# A minibinder for the Pseudomonadaceae phosphate ABC transporter substrate-binding protein

Our target is the phosphate ABC transporter substrate-binding protein from Pseudomonadaceae.

Target sequence: MKPLLTAMFGATLATASTLASAEVAVIMNAGASAAPSQAEVANIFLGKDTSLKGLDQKGWNPTKERFYSALTNKNESQLKSYWSGLVFTGKGQPLQSVDDDAAVIAKVGSEANAIGYIDTSAVNDKVKVLFTLP

Starting binder: MSVDGIDLRSLTDEERRELIRYLREELERERHDKVVARFLRRFIEMLESGEIPSGKIARRYIRGFSYLSEGDDEVRRFLERLARRSQ

Modelled complex:
Amino acid sequence: MKPLLTAMFGATLATASTLASAEVAVIMNAGASAAPSQAEVANIFLGKDTSLKGLDQKGWNPTKERFYSALTNKNESQLKSYWSGLVFTGKGQPLQSVDDDAAVIAKVGSEANAIGYIDTSAVNDKVKVLFTLP
Amino acid sequence: MSVDGIDLRSLTDEERRELIRYLREELERERHDKVVARFLRRFIEMLESGEIPSGKIARRYIRGFSYLSEGDDEVRRFLERLARRSQ
């Protein structure tokens, strides 16, 4: 006289938990043939490689923080010190800065040698994603 | 970069004092960074002594300060005024 059963719902859980937690997309022009590695992109954004035009974002924001932390292991203070040293000694010039994710997309869309970073939620079909960072 | 036209050897006394004031303000913010602080102190020393290095070296100091002060509209406008006067 005992009912029942419950059995069956189960199972469906798991699943979504395996999604990547990528929060930053590194992007280029949709038609670009270049495919720099993560290490090569780090060199570009640290001014060690000028073969592509790295686009920085103005100010300090969460996307920029995640990008430089994941790519170079530098926080805001460390990045400022690094670049100041290059500029004061004549060993580098600062990257071009643009206002936000939309400005990065626009600049990347108009220049085949430009490379930038944006929040993954801002990715659209006008750009090619090289890789993502957590 | 527009600041490349600035000629440190042709600054008026008032322009030089104003630049030194901005440099000292930035040095106070950066005093914990040995690399940055060293260059800011050296820049101030050049201006106070009047012993300005060659244009190439002088431009490095101007560029470095322009980068450090990028988010400060008052300093940016001042540097732009200096650049325009040198043109």

Every structure here, and the effect of every mutation, comes from computer prediction rather than measurement.

## Binder helix 3 and the patch around target F88

We begin with Y22H/R60N. The binder's Y22, in helix 1, has no steady target contact, while R60, in helix 3, rests on target G90. Introducing the pair greatly raises predicted affinity, so this variant becomes the current lead. H22 stays out of contact, but N60 meets target F88 as well as G90. A compact amide may fit here better than a long, charged arginine, though we can't separate the two mutations.

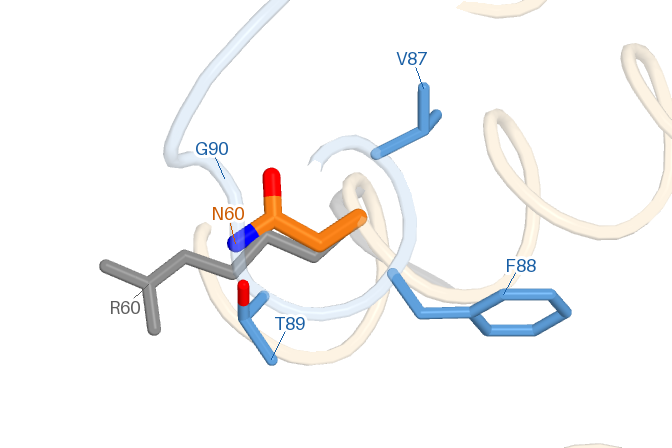
R60N beside target F88 and G90, with the old side chain gray, the new one orange and the target's residues blue. Throughout, dashed lines are the polar contacts of just the one model drawn; the text goes by what most predictions agree on, which may be fewer bonds.

Next comes F39L/N60M. The binder's F39, in helix 2, lies against target G85, F88 and T89, and N60 against target F88 and G90. The expected effect on affinity is strongly detrimental. L39 keeps only target F88, and M60 trades that ring for target T89. Thinning the cover over this patch from both sides may be the problem.

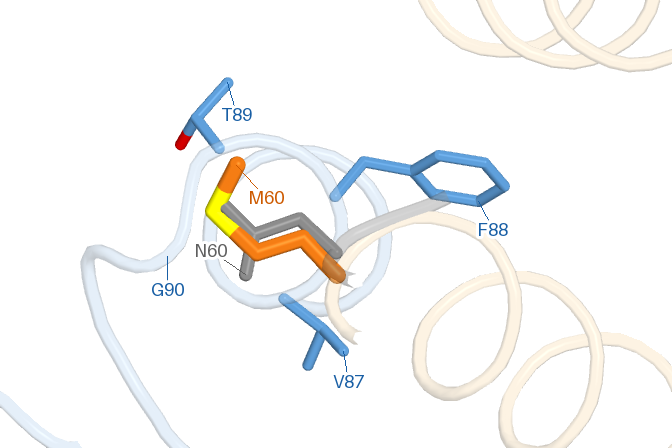
N60M near target F88, T89 and G90.

Now take G64E/F65Y, in helix 3. G64 just brushes target V87 and F88, and F65 grazes the same F88. The thing to know is that this pair sharply weakens the modelled interaction. No reliable pose emerges, so we have no contacts to read. Plausibly, glutamate brings bulk and charge where a hydrophobic surface leaves little room.

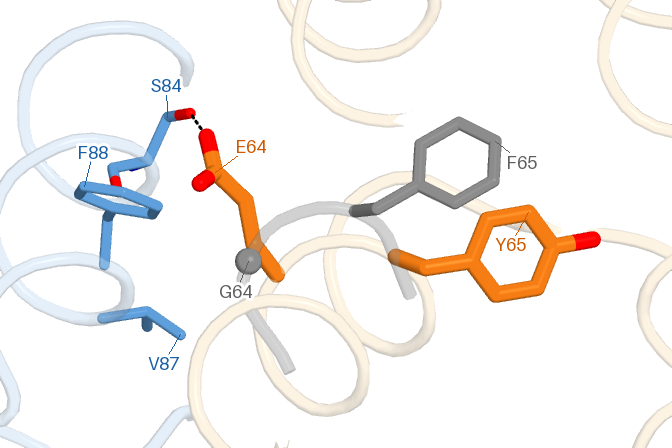
G64E/F65Y with target S84, V87 and F88.

E30Q/Y61W changes helix 1's E30, which forms a salt bridge with target K80, and helix 3's Y61, which leans on target F88. Predicted affinity stands far below that of the current lead. Q30 only skims target K80, and W61 only skims target V87. The charge pair is gone, and tryptophan may be too large to settle where tyrosine does.

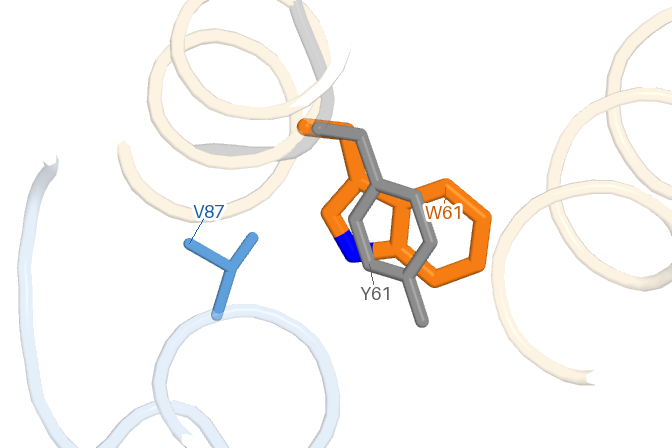
Y61W near target V87, with the old binder laid onto the new pose.

Y61P/Y67Q replaces two helix 3 tyrosines, the first against target F88 and the second against target W83 and P94. Introducing them greatly lowers computed affinity. The binder can't be placed with confidence. Proline probably disturbs the helix, and glutamine offers no ring to the target's rings, so either could be responsible.

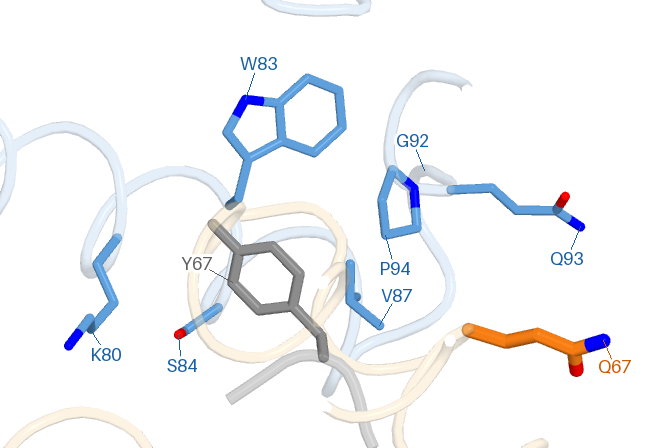
Y67Q near target W83 and P94, with the variant laid onto the earlier design's pose.

What about Y61N/L68I? Both original residues touch target F88, and L68, further along helix 3, also reaches target K80. Essentially no effect on affinity is expected, and we keep the current lead. N61 and I68 both still meet target F88. I68 loses target K80, while binder R63 picks up target Q93. Apparently position 61 needn't be aromatic, at least in this combination.

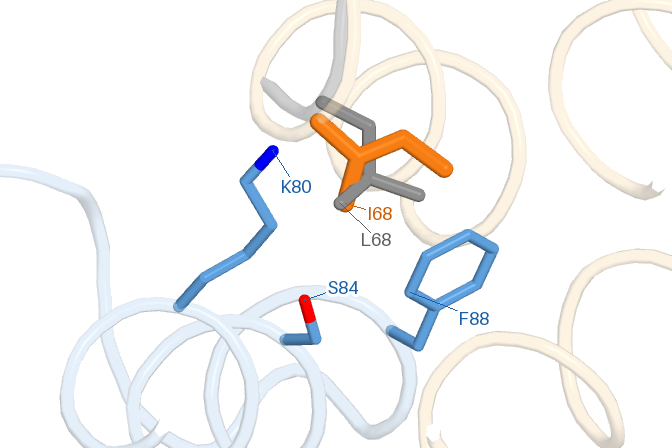
L68I with target K80, S84 and F88.

## Along the target helix, from S77 to T89

E30Q/F39L pairs two mutations we have already met. E30 bridges to target K80, and F39 covers target G85, F88 and T89. This combination leaves the predicted interaction about where it was, and isn't carried forward. Q30 has no steady contact and L39 holds only target F88, while binder Y67 gains target S84, perhaps compensating. That tolerance casts suspicion on their earlier partners, N60M and Y61W, although effects needn't simply add.

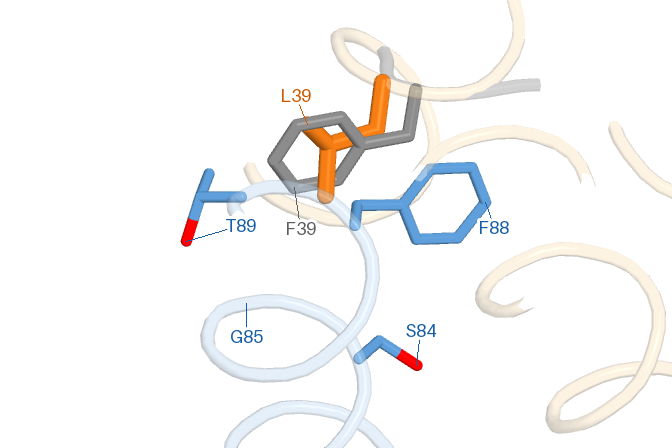
F39L facing target S84, G85, F88 and T89.

Now consider E30D/D33N. E30 again starts paired with target K80, and D33, in the loop before helix 2, hydrogen-bonds to target S81. Modelled affinity stands above that of the current lead, so we build on this variant.

D30 keeps the salt bridge. N33 keeps its bond to target S81 and adds hydrogen bonding to target S77, including its backbone. Nearby, binder V35, V36 and F39 gain contact with target S81, K80 and S84, respectively. Asparagine can donate hydrogen bonds as well as accept them, unlike aspartate, which may help seat the loop and helix 2. The shorter acid could contribute too.

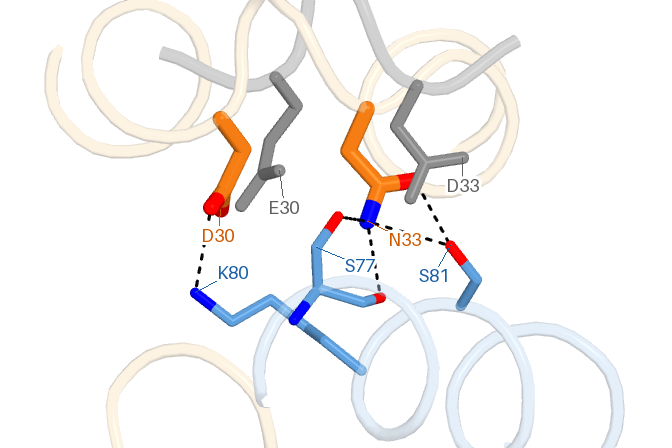
E30D/D33N with target S77, K80 and S81.

In V36A/R85K, helix 2's V36 starts against target K80, while helix 4's R85 has no steady contact. Introducing these mutations lowers predicted affinity. A36 merely grazes target S84, and binder K85 remains out of contact. Despite some new packing nearby, binder N33 loses its bonds to target S77, and binder F39 loses target S84. Valine's bulk may help hold its neighbours in register.

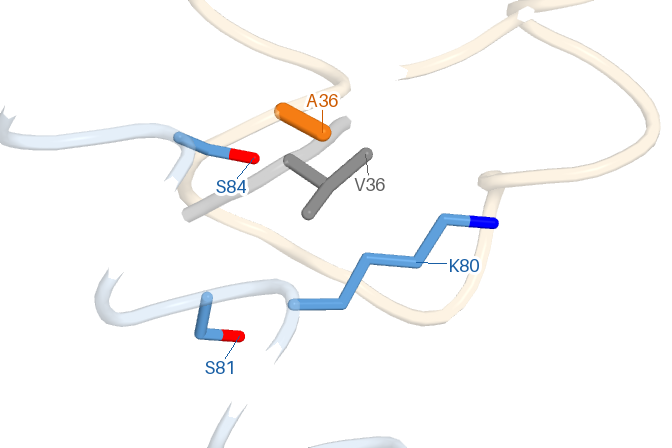
V36A beside target K80, S81 and S84.

R63N/L68W takes us back to helix 3, where R63 lightly touches target V87 and Q93, and L68 sits against target K80 and F88. The computed effect on affinity is heavily detrimental. W68 contacts target K80, adding a backbone hydrogen bond, but gives up target F88. The binder also loses D30's salt bridge and N33's bonds to target S77. The large indole probably pushes this region out of alignment.

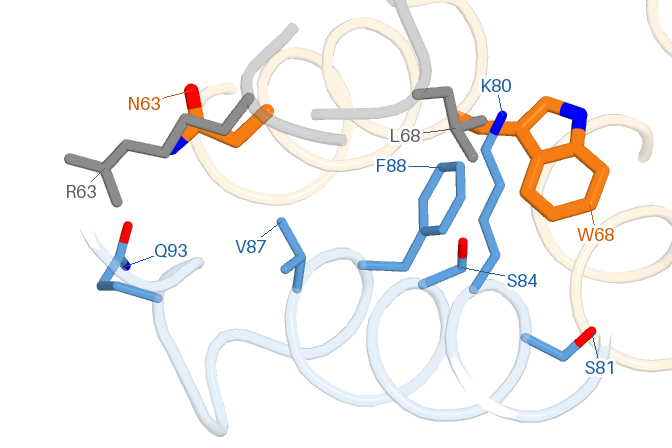
R63N/L68W with target K80, V87, F88 and Q93.

V35R/V36T changes neighbouring valines in helix 2, which rest on target S81 and K80, respectively. The thing to know here is that the predicted interaction weakens. R35 only brushes target S81, Y82 and G85. T36 gains a hydrogen bond to target S84, but binder N33 loses its bond to target S81. A new polar contact seems a poor exchange for snug nonpolar packing.

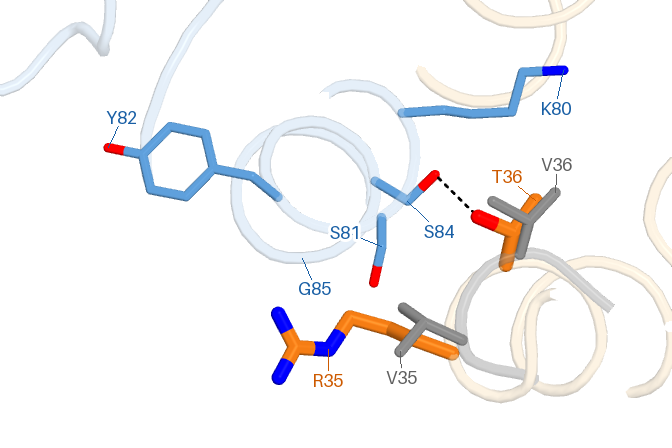
V35R/V36T along target K80, S81, Y82, S84 and G85.

With V36P/Y67V, we change the valine on target K80 and the tyrosine on target W83 and P94. Expected affinity stands below that of the current lead. P36 moves to target S81 and S84, and V67 retains only target P94. New contacts appear, including a salt bridge from binder E26 to target K80, but binder N33 loses its bond to target S81, and binder F39 leaves target G85. The missing ring, or a backbone altered by proline, could outweigh the gains.

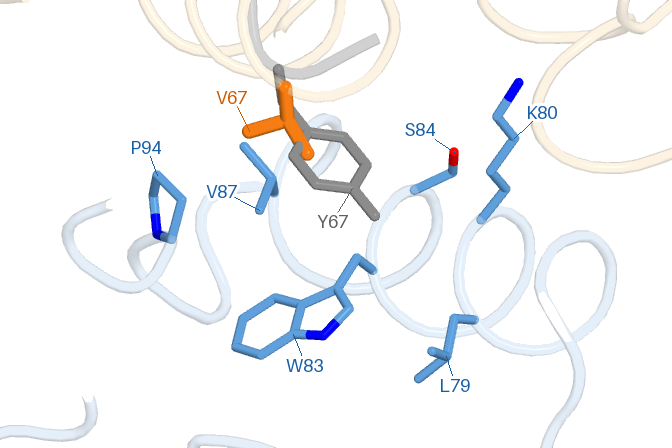
Y67V near target W83, V87 and P94.

Next is N33Y/F39T. N33 hydrogen-bonds to target S77 and S81, and F39 spans target S84, G85, F88 and T89. Introducing the pair cuts modelled affinity steeply. Y33 simply rests on target S77, and T39 reaches only target F88. Binder V35 and V36 lose their packing, although binder E26 again finds target K80. The likely cost is losing the loop's hydrogen bonds and a broad nonpolar contact together.

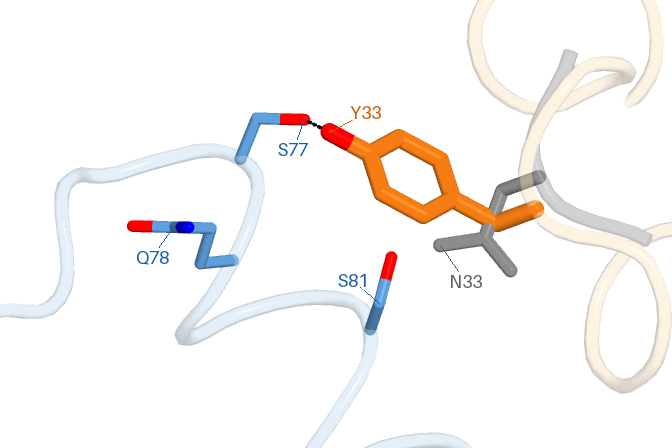
N33Y near target S77, Q78 and S81, with the old binder laid onto the new pose.

## The rim and the aromatic centre

E26W/L40V involves two glancing contacts: helix 1's E26 with target K80, and helix 2's L40 with target F88. The predicted effect on affinity is detrimental. Neither new residue steadily touches the target, and binder D30 loses its salt bridge. These peripheral positions may matter by supporting their neighbours.

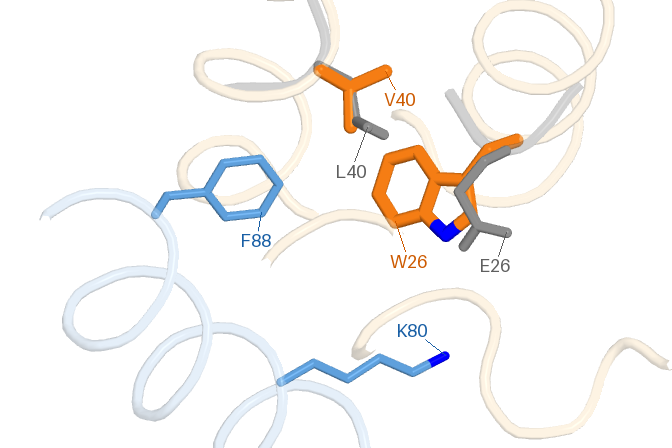
E26W/L40V with target K80 and F88.

G5D/F39H changes a loop glycine with no steady contact, along with the phenylalanine over target S84, G85, F88 and T89. What we find is a weaker computed interaction. D5 makes no steady contact either, and H39 keeps just target S84 and F88. A smaller, more polar ring probably suits this patch less well, though G5D might act indirectly.

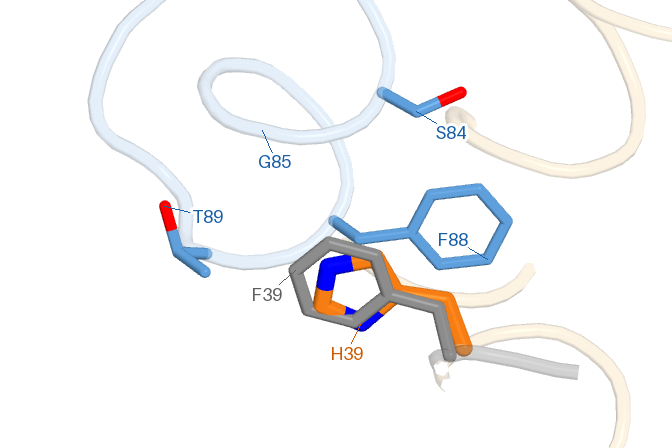
F39H against target S84, G85, F88 and T89.

In V35N/G64R, V35 starts on target S81, and G64 lies just within reach of target V87 and F88. Predicted affinity stands far below that of the current lead. There is no dependable pose to inspect. Variants with either charge at position 64 now behave alike, suggesting a shortage of space, though each carries another mutation.

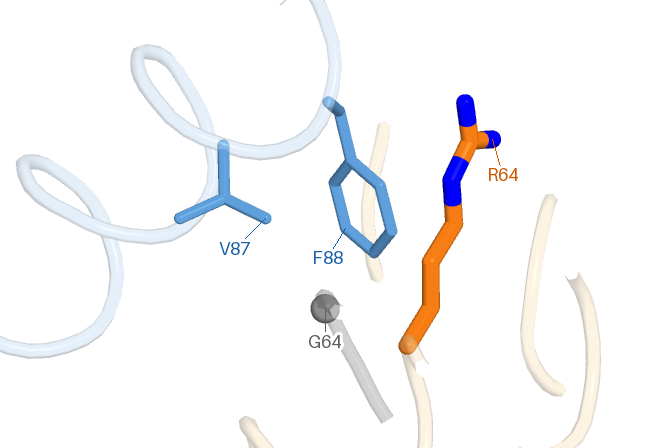
G64R beside target V87 and F88.

Now for Y67L/E70K. Y67 lies against target W83 and P94, and E70, in the loop after helix 3, hydrogen-bonds to target S97. Introducing both lowers expected affinity. Yet L67 keeps its partners and adds target V87, and K70 still bonds to target S97. The contacts don't explain this result; ring shape or the reversed charge might.

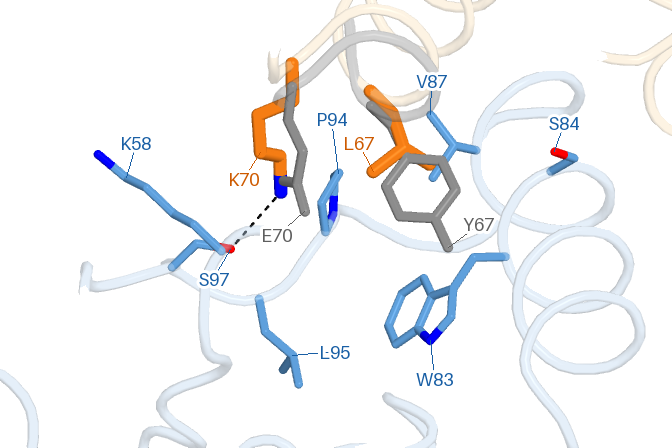
Y67L/E70K with target K58, W83, V87, P94 and S97.

N33R/Y67D replaces the asparagine bonded to target S77 and S81 and the tyrosine on target W83 and P94. The modelled effect on affinity is severely detrimental. The binder's placement is too uncertain to give contacts. Arginine may be too long for the loop's hydrogen bonds, and aspartate would be costly to bury against nonpolar rings.

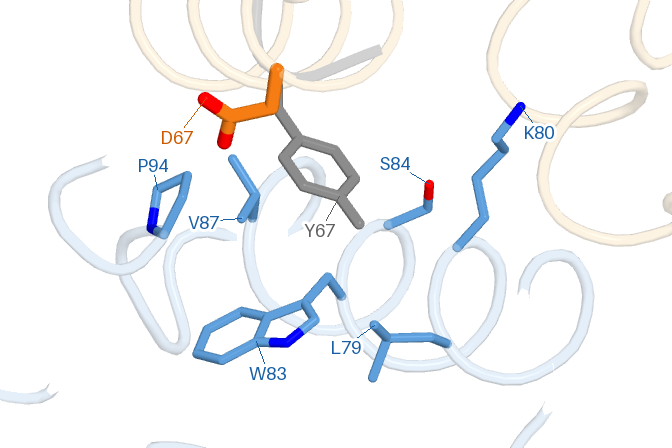
Y67D near target W83 and P94, with the variant laid onto the earlier design's pose.

## The interface as a whole

The best design overall carries Y22H/E30D/D33N/R60N. Its interface is confidently modelled, and its predicted affinity is far above the starting binder's.

Final binder: MSVDGIDLRSLTDEERRELIRHLREELERDRHNKVVARFLRRFIEMLESGEIPSGKIARNYIRGFSYLSEGDDEVRRFLERLARRSQ

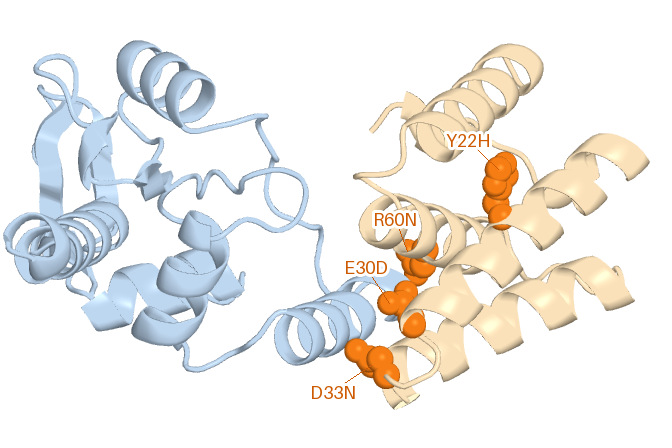
The final complex, with the target pale blue, the binder pale orange and the side chains that differ from the start as orange spheres.

So what does this target want? The predictions favor close packing around its F88, supplied by binder F39, N60, Y61 and L68. They favor a compact amide at 60 and a hydrophobic side chain at 39, where phenylalanine covers the most ground and leucine is tolerated in one pairing. Asparagine at 61 and isoleucine at 68 are tolerated together. Against target W83 and P94, they favor binder Y67, since every variant replacing it falls behind.

Along the target's S77, K80 and S81, the predictions favor a short acid at binder position 30, a hydrogen-bonding amide at 33, and valines at 35 and 36. The salt bridge itself appears dispensable in one variant.

They argue against long, charged side chains at binder position 64, tryptophan at 61 or 68, proline in the contacting helices, and polar residues at 39. Because the mutations all come in pairs, each preference for a single position remains an inference.